# An antibody Fv against a GFA family protein

The target was a GFA family protein from Pseudomonadota: MPSHQPLACACGQVRLTATGQPIATVECCCDSCRKAGAMLQSLPRAPEVLGPHGQTLFVMHRKDRVSIDAGHSMLRALRLSSRGGSRRVLAGCCNTPLFLEFSGGHWLSLYGLL

The starting Fv, numbered sequentially along each chain, was: VH: QVQLQESGPGLVKPSETLSLTCTVSGFLVSKHNWHWVRQAPGKGLEWLGVIFKLLLTFYNTPFTSRLTISVDTSKNQFSLKLSSVTAADTAVYYCARQHRHAFDHWGQGTLVTVSS VL: EIVLTQSPDFQSVTPKEKVTITCRASQSYDNYLHWYQQKPDQSPKLLIKHASTLVSGIPSRFSGSGSGTDFTLTINSLEAEDAATYYCQQSHDLLLTFGQGTKLEIK

Folding the sequences together gives this model.
């Protein structure tokens, strides 16, 4: 039975829908996610990203099961400088992190704070 | 005390890659957020992008496919590469430090001309 | 993208006069608006950060005000050395933007 989970950034301007069950829920402690989480949560108005042990909670969904319903113009993609096979997308209106995406992957890692 | 100095070729041929380096003294490049800004002759300031401490980057929309900003901590430098240049990329290029959201230190600027 | 529109584009001004430059943002804001001065053939210099905070070393004749979408840079008694182009810049959005600039000339 498909389910629809509405998700929004903190100020409500960016809205998403995730359809169906998550592929997985993971806590990532890798060096890239620790560094990215520290930077993201330091942005103005941003929520906490890292848990008490430096972990980032992700809820993974198929890319074709996540839609951006509003606020496309507010999306901001950040990449690692060395060569981006990945991007982290946040809502520029309130600096809420939304998801981590790998090019070539078939999933989005939605931030669990959503 | 803090100095930023741009360096690189002043002349670049169309379709080639523009490559500039900003040498930083007075601060560790790894500890701050660094920006590139350019100014075409007789025109206003155009923000190009940022590399945050911890190495995440974000680029202005027209440049997302052509721009790379990177850091070399051993030389205390950060760099810009802009691929596939045209005459429209002729400008003075500035490096800048962001502190508390504003650009409080700027390099002196370097003119790059894109011409055959 | 947040568009910043400055007024006027150009102004010729007599020394000692009060000068007001405005910056209007396309979206409503808090105070993440900054002002820069650029003299001919020089790098920009930060004058005012966060709408109204005067940067250390900048003469007190400069002041900034505003909130929301409307911001103002004021020079209370213009000096000849203030002939320059002035830019506003917002940092509320990660996609940073500058105003188009206001050129002040003496006379």
């Amino acid at each position: 039975m498909p389910s629809h989970q509405p998700l929004a950034c903190a100020c409500g301007q960016v809205r998403l829908t995730a359809t169906g069950q998550p592929i997985a829920t993971v806590e990532c402690c890798c060096d890239s996610c620790r560094k990215a989480g520290a930077m993201l949560q330091s942005l103005p108005r941003a929520p906490e990203v890292l848990g008490p042990h430096g972990q980032t909670l992700f809820v993974m969904h198929r890319k074709d099961r996540v839609s951006i319903d509003a606020g496309h113009s507010m999306l901001r993609a950040l990449r690692l400088s060395s060569r981006g096979g990945s991007r982290r997308v946040l809502a520029g209106c309130c600096n809420t992190p939304l998801f981590l995406e790998f090019s070539g992957g078939h999933w989005l890692s939605l931030y669990g704070l959503l | 005390q803090v100095q930023l100095q741009e360096s690189g070729p002043g002349l670049v041929k169309p379709s080639e890659t523009l490559s500039l380096t900003c040498t930083v003294s007075g601060f560790l490049v790894s500890k701050h957020n660094w920006h590139w800004v350019r100014q075409a002759p007789g025109k206003g300031l155009e923000w190009l992008g940022v590399i945050f401490k911890l190495l995440l980057t974000f680029y202005n929309t027209p440049f997302t496919s052509r721009l790379t900003i990177s850091v070399d901590t051993s030389k205390n430098q950060f760099s810009l590469k802009l691929s596939s240049v045209t005459a429209a990329d002729t400008a003075v290029y500035y490096c800048a430090r962001q502190h508390r959201h504003a650009f409080d230190h700027w390099g002196q600027g370097t003119l790059v001309t894109v011409s055959s | 993208e947040i568009v910043l529109t400055q007024s006027p584009d150009f102004q010729s001004v007599t020394p000692k006069e009060k000068v007001t430059i405005t910056c209007r943002a396309s979206q409503s804001y808090d105070n993440y608006l900054h002002w820069y001065q650029q003299k001919p053939d020089q790098s920009p210099k930060l004058l005012i950060k966060h709408a109204s905070t005067l940067v250390s070393g900048i003469p007190s004749r400069f002041s900034g005000s505003g909130s929301g979408t409307d911001f103002t840079l004021t020079i209370n008694s213009l000096e000849a050395e203030d002939a320059a182009t002035y830019y506003c810049q917002q940092s509320h959005d990660l996609l940073l933007t500058f105003g188009q600039g206001t050129k002040l000339e003496i006379k």

None of these antibodies was made or assayed, so every structure and binding effect described here is a prediction.

## CDR-H2 and the CDR3 loops

The first mutant had glutamate in place of heavy-chain Phe58, in CDR-H2, and aspartate in place of light-chain His92, in CDR-L3. Its predicted affinity was far lower than that of the starting design, which remained the baseline. Phe58 had lain against a target strand at Arg76, Ala77 and Leu78, while His92 had packed against and hydrogen-bonded to the target's Arg45. The mutant could not be placed reliably. Acids near arginines sound attractive, but apparently they could not replace what one or both rings supplied.

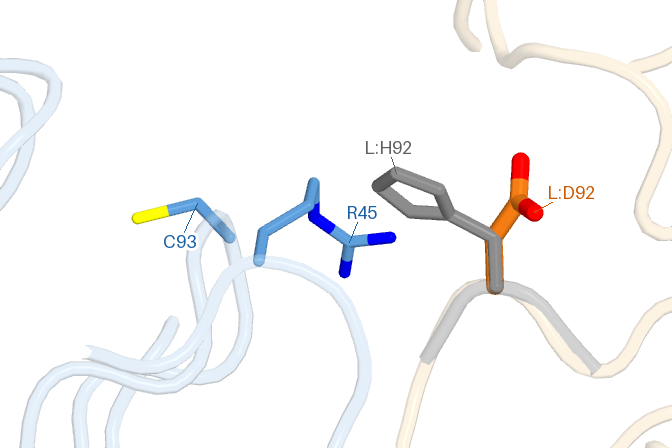
Aspartate in place of light-chain His92, overlaid on the baseline pose, with the old side chain gray, the new one orange and target Arg45 and Cys93 blue. Throughout, dashed lines are the polar contacts of just the one model drawn; the discussion ignores those that don't recur across predictions.

Glycine in place of heavy-chain His101, in CDR-H3, lowered predicted affinity. The histidine had rested on Pro44 in a target loop, and without it the binding mode was uncertain. Glycine leaves no side chain to cover the proline, and it may also have loosened CDR-H3.

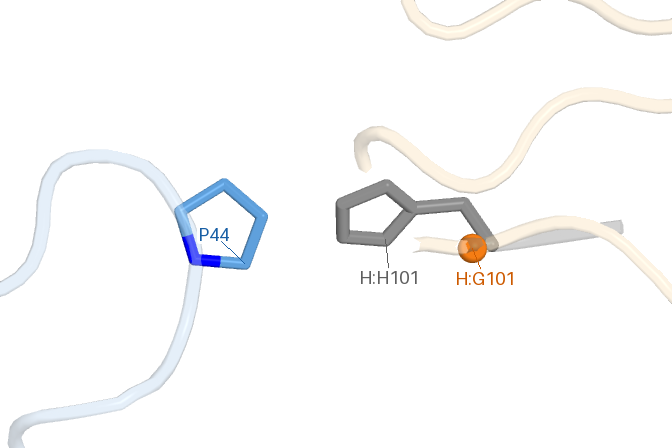
Glycine in place of heavy-chain His101, beside target Pro44.

With leucine in place of heavy-chain His101 and tyrosine in place of light-chain Asp93, in CDR-L3, predicted affinity was much lower. The swaps removed the ring on target Pro44 and the carboxylate that formed a salt bridge with target Arg76. No dependable pose emerged, and either loss could have been responsible.

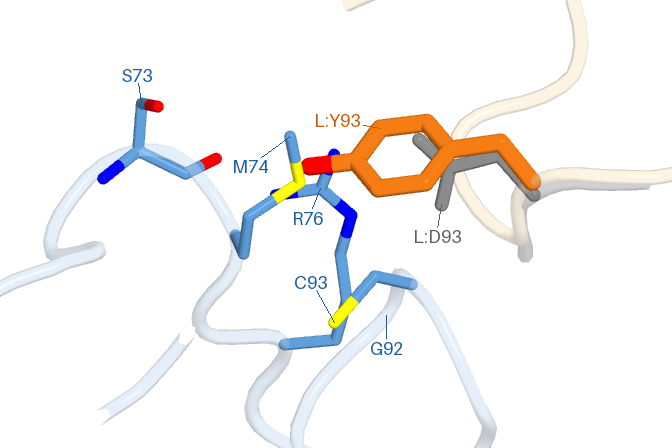
Tyrosine in place of light-chain Asp93, overlaid on the baseline pose near target Met74, Arg76 and Gly92.

Next came tryptophan in place of heavy-chain Leu56 and tyrosine in place of heavy-chain Phe58, both in CDR-H2. Predicted affinity fell a long way. Leu56 had sat between the target's helix, at Ala36 and Met39, and its strand, at Leu78 and Leu80. An indole may be too large for that space, or the added hydroxyl at 58 may have been unwelcome; no convincing complex was available to tell.

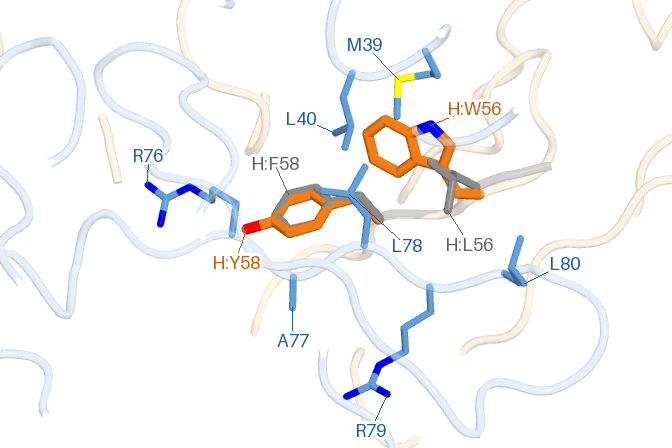
Tryptophan and tyrosine in place of heavy-chain Leu56 and Phe58, overlaid on the baseline pose near target Met39, Leu78 and Leu80.

## The light-chain loops and the target's arginines

Phenylalanine in place of light-chain Tyr32, in CDR-L1, gave higher predicted affinity, and this mutant became the baseline. The ring lay on target Pro44 with or without its hydroxyl. The new contact was nearby, where light-chain Asp30 formed a salt bridge with target Arg45, so the benefit may have come indirectly from a small adjustment of the loop.

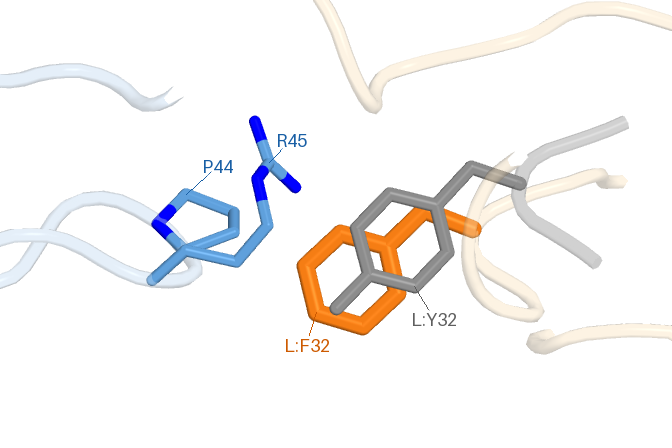
Phenylalanine in place of light-chain Tyr32, with target Pro44 and Arg45.

Glutamate in place of heavy-chain Leu55, in CDR-H2, was paired with serine in place of light-chain Asp93, and predicted affinity was lower than the new baseline's. Both leucine and glutamate at 55 only grazed the target around Arg79 and Leu80. Ser93 gave up the salt bridge and merely brushed target Arg76 and Gly92, while light-chain His92 lost its backbone hydrogen bond to target Arg45. The contacts pointed toward the light chain, although the swaps were not separated.

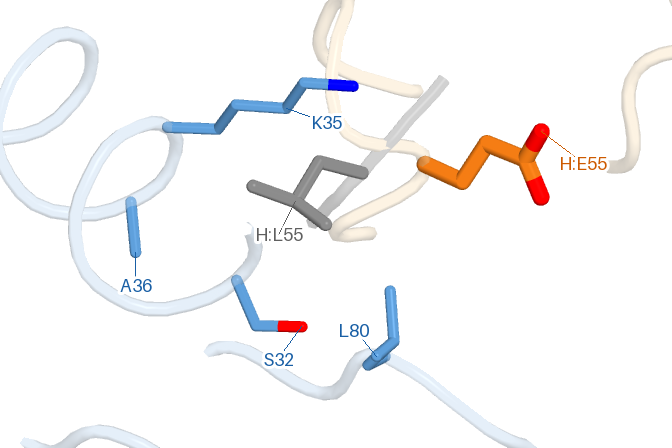
Glutamate in place of heavy-chain Leu55, near target Lys35, Ala36 and Leu80.

Arginine in place of light-chain Leu94, in CDR-L3, lowered predicted affinity sharply. The leucine had made a nonpolar contact with target Leu78, and the mutant had no trustworthy pose. A long cation probably fitted poorly on a hydrophobic patch so close to the target's own Arg76.

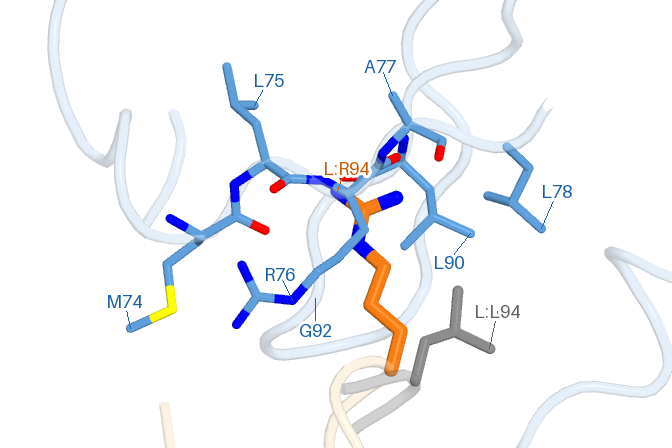
Arginine in place of light-chain Leu94, overlaid on the baseline pose near target Arg76, Leu78 and Leu90.

A mutant with tryptophan in place of light-chain Asp93 and lysine in place of light-chain Leu94 also had far lower predicted affinity. Its position on the target was unresolved. The acid that had paired with target Arg76 was gone and a cation replaced the leucine against target Leu78, plausibly turning local attraction into repulsion.

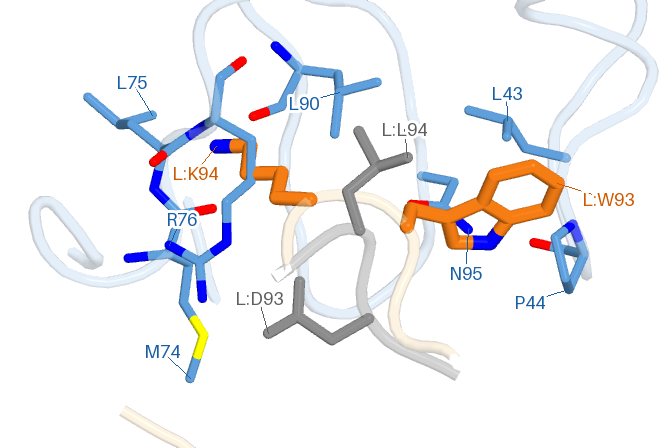
Tryptophan and lysine in place of light-chain Asp93 and Leu94, overlaid on the baseline pose near target Leu43, Arg76 and Leu90.

## The surface around target Leu78

Asparagine in place of heavy-chain Phe58 left predicted affinity far below the baseline. The phenyl ring had covered the target strand from Arg76 to Leu78, and this swap alone was enough to leave the complex poorly defined. A small polar amide presumably could not cover so broad a surface.

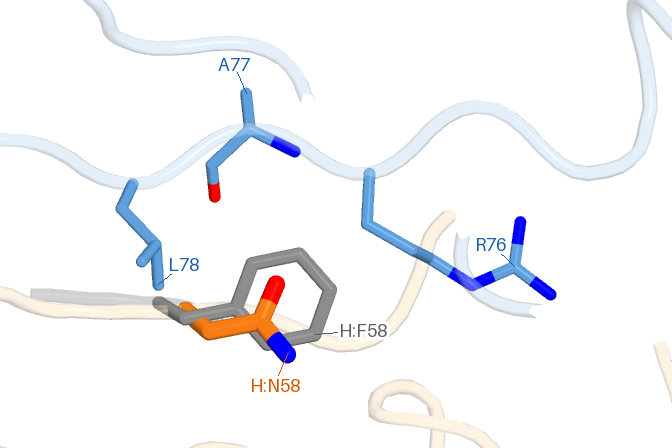
Asparagine in place of heavy-chain Phe58, with target Arg76, Ala77 and Leu78.

When aspartate in place of heavy-chain Leu56 was combined with leucine in place of heavy-chain Phe58, predicted affinity was again much lower. No reliable pose was found. In the baseline arrangement, Asp56 would have put a charge among target Ala36, Met39, Leu78 and Leu80, probably at a high cost in lost hydration, and Leu58 would have offered the strand less surface than the ring did.

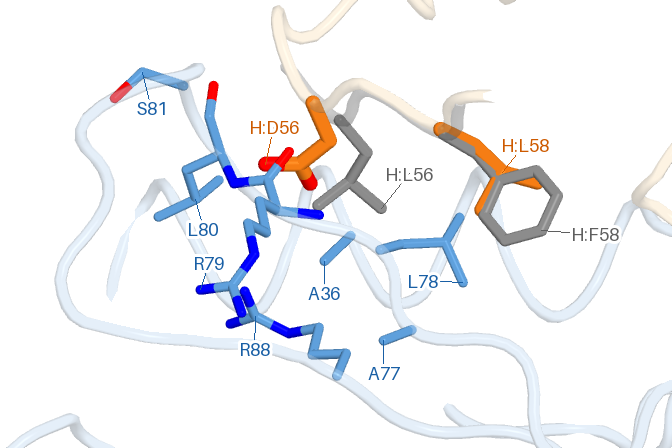
Aspartate and leucine in place of heavy-chain Leu56 and Phe58, overlaid on the baseline pose near target Ala36, Leu78 and Leu80.

The next mutant carried serine in place of heavy-chain Leu56 and tyrosine in place of light-chain Phe32. Predicted affinity dropped steeply, and the Fv could not be positioned with confidence. Tyrosine had already sat on target Pro44 in the starting design, so suspicion fell mainly on the serine, likely too small and polar to fill the space between the target's helix and strand.

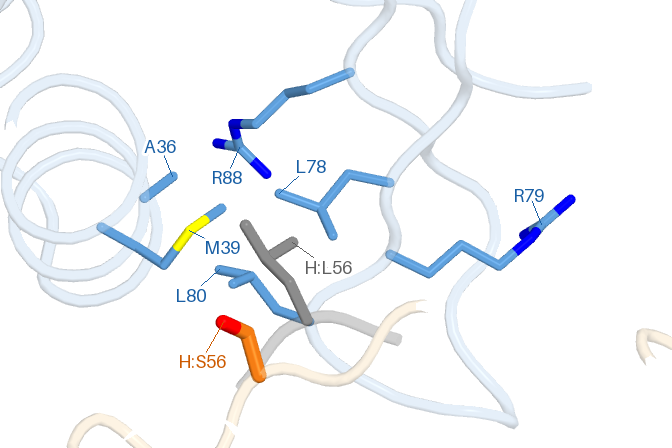
Serine in place of heavy-chain Leu56, among target Ala36, Met39, Leu78 and Leu80.

Tyrosine in place of light-chain Phe32 was then paired with valine in place of light-chain Leu94. Predicted affinity was far higher, and both swaps entered the baseline. Tyr32 stayed on target Pro44, while Val94 packed against target Leu43 and Arg76, whereas the leucine had touched Leu78. Light-chain His92 lost its backbone hydrogen bond to target Arg45 but settled against Pro44, and light-chain Asp93 gained contact with target Gly92.

With the tyrosine restored, this mutant differed from the starting design only by Val94, so the gain over the start belonged to the valine. Its shorter, still nonpolar side chain may have let CDR-L3 sit more snugly.

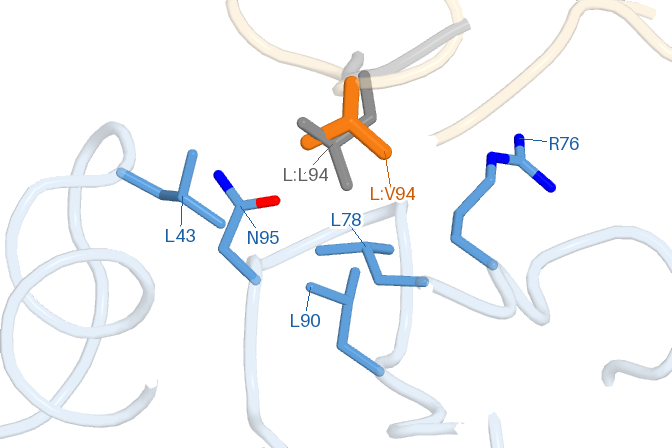
Valine in place of light-chain Leu94, with target Leu43, Arg76 and Leu78.

Glutamate in place of heavy-chain Leu55, together with leucine in place of heavy-chain Phe58, gave much lower predicted affinity. In this baseline Leu55 packed against target Lys35, Ala36 and Leu80 and shared a main-chain hydrogen bond with target Ser81; the glutamate only skimmed the surface. Leu58 kept target Leu78 but no longer reached Arg76 or Ala77, and light-chain His92 came off target Pro44. Packing thinned at both swapped positions, so both may have contributed.

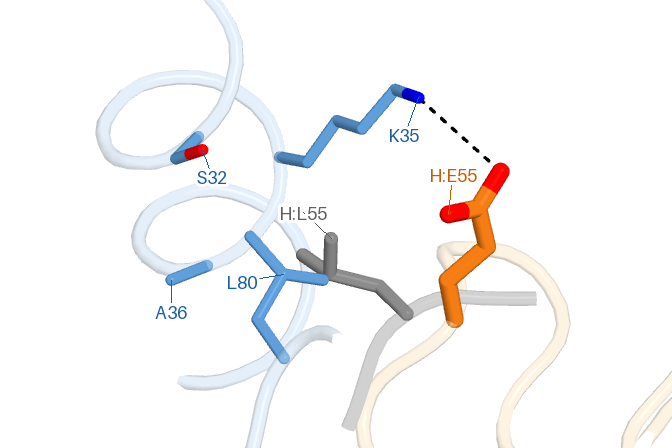
Glutamate in place of heavy-chain Leu55, beside target Ser32, Lys35, Ala36 and Leu80.

## Along CDR-H2 and CDR-L3

Alanine in place of heavy-chain Leu54, in CDR-H2, and alanine in place of light-chain His92 together raised predicted affinity, making this the baseline. Leu54 had made no consistent contact, whereas the backbone of Ala54 hydrogen-bonded to target Ser81. Ala92 gave up the histidine's packing on target Pro44 but kept its backbone hydrogen bond to target Asn95. The target's Arg45 also gained a hydrogen bond from the backbone of light-chain Ser28 and packing from light-chain Tyr32. Smaller side chains may have let the loops approach more closely, though neither swap could be credited alone.

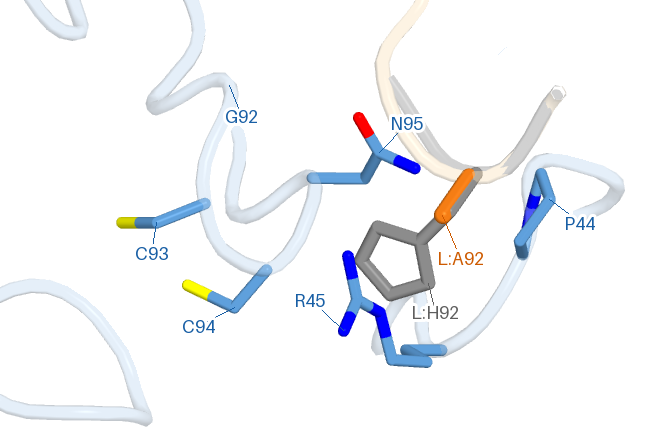
Alanine in place of light-chain His92, with target Pro44, Arg45 and Asn95.

With lysine in place of heavy-chain Phe52, in CDR-H2, and serine in place of light-chain Asp93, predicted affinity was far lower. Phe52 had covered the target's Met39, Leu43 and Leu78, a greasy surface unlikely to welcome a charge, and serine could not reproduce the salt bridge to target Arg76. The mutant had no well-defined pose, and the share of each swap remained unknown.

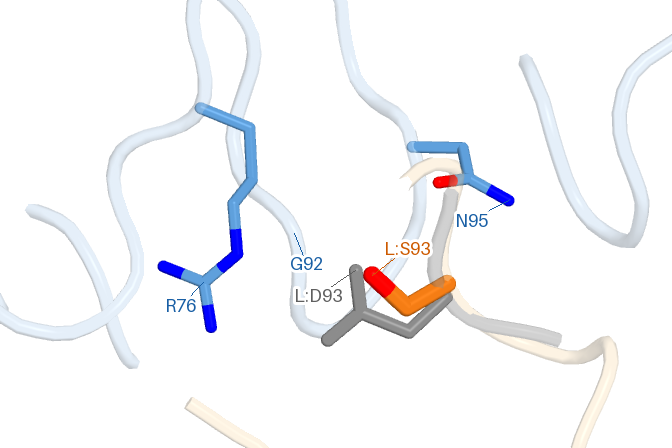
Serine in place of light-chain Asp93, near target Arg76, Gly92 and Asn95.

Leucine in place of heavy-chain Ala54 came with arginine in place of heavy-chain Leu56, and the pair lowered predicted affinity greatly. No credible complex resulted. The reversion may have cost the hydrogen bond to target Ser81, but earlier baselines had tolerated Leu54. The likelier problem was a bulky cation where Leu56 had nestled against target Met39, Leu78 and Leu80.

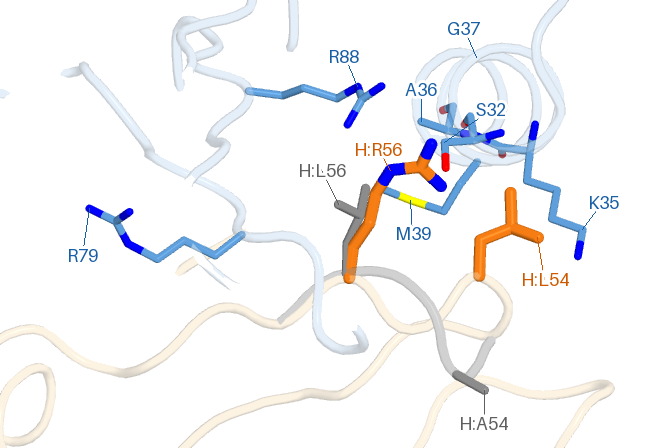
Leucine and arginine in place of heavy-chain Ala54 and Leu56, overlaid on the baseline pose near target Lys35, Ala36, Met39 and Arg88.

For aspartate in place of heavy-chain Phe58, predicted affinity was far lower than the baseline's. The ring that had spanned target Arg76, Ala77 and Leu78 was gone, and the pose was again uncertain. As with asparagine, lost packing seemed the best explanation, and any attraction to the arginine evidently did not make up for it.

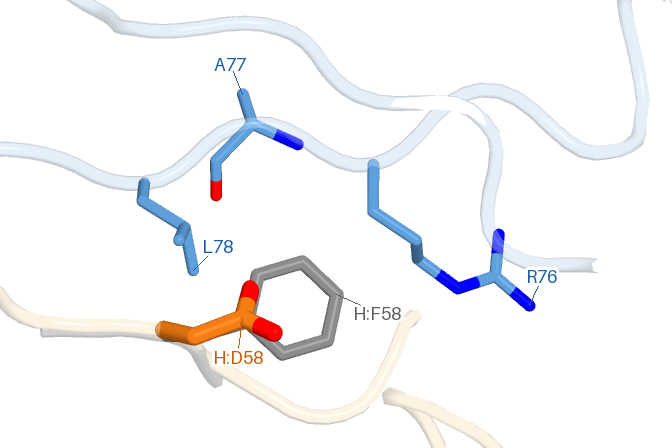
Aspartate in place of heavy-chain Phe58, beside target Arg76, Ala77 and Leu78.

Arginine in place of light-chain Ala92 left predicted affinity essentially unchanged, and the baseline kept its alanine. Arg92 retained the backbone hydrogen bond to target Asn95, hydrogen-bonded to the backbone of target Pro44 and packed against target Arg45. That also brought like charges together, and light-chain Ser28 lost its hydrogen bond to Arg45. The gains and costs appeared to cancel.

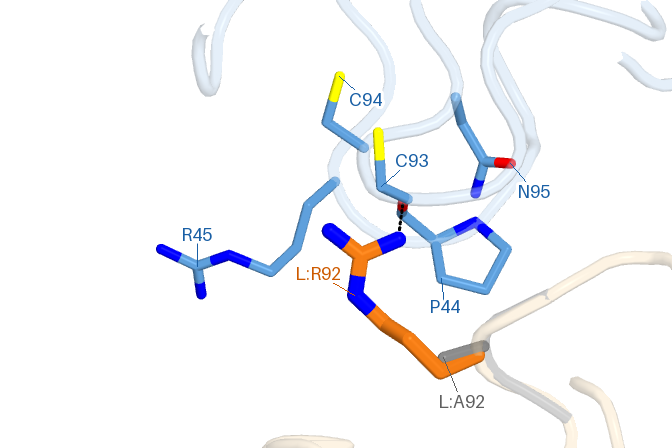
Arginine in place of light-chain Ala92, with target Pro44, Arg45 and Asn95.

## The whole interface

The best design had alanine in place of heavy-chain Leu54, alanine in place of light-chain His92 and valine in place of light-chain Leu94. Its predicted affinity was far higher than the starting design's, and its interface was modelled with confidence.

Its sequence was: VH: QVQLQESGPGLVKPSETLSLTCTVSGFLVSKHNWHWVRQAPGKGLEWLGVIFKALLTFYNTPFTSRLTISVDTSKNQFSLKLSSVTAADTAVYYCARQHRHAFDHWGQGTLVTVSS VL: EIVLTQSPDFQSVTPKEKVTITCRASQSYDNYLHWYQQKPDQSPKLLIKHASTLVSGIPSRFSGSGSGTDFTLTINSLEAEDAATYYCQQSADVLLTFGQGTKLEIK

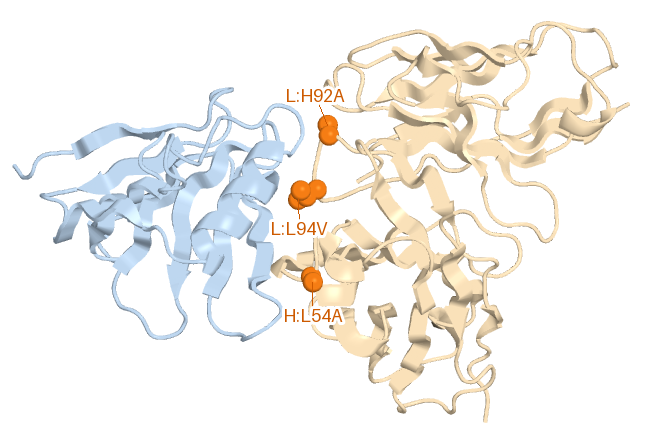
The final complex, with the target pale blue, the Fv pale orange and the side chains that differ from the start as orange spheres.

The predictions favored a hydrophobic CDR-H2 laid across the target's Met39, Leu78 and Leu80. That meant phenylalanine at heavy-chain 58 and, on the less direct evidence of paired swaps, phenylalanine at 52 and leucine at 55 and 56. Main-chain hydrogen bonds joined heavy-chain Leu55 and Thr57 to target Ser81 and Arg79, and alanine sufficed at heavy-chain 54.

In the light chain, they favored a compact nonpolar valine at 94 and probably an acid at 93 to pair with target Arg76. The target's Pro44 was covered by rings from light-chain 32 and heavy-chain His101, with light-chain Asp30 meeting the neighbouring Arg45. Light-chain 92 held target Asn95 through its backbone and accepted alanine or arginine about equally.

The clearest things to avoid were small polar or acidic residues at heavy-chain 58, positive charge at light-chain 94 and glycine at heavy-chain 101. Every mutant that replaced heavy-chain Leu56 or light-chain Asp93, or put a charge at heavy-chain 52 or 55, also had lower predicted affinity, though always alongside another swap. Despite the target's many arginines, the predictions never favored trading hydrophobic packing for an extra acid.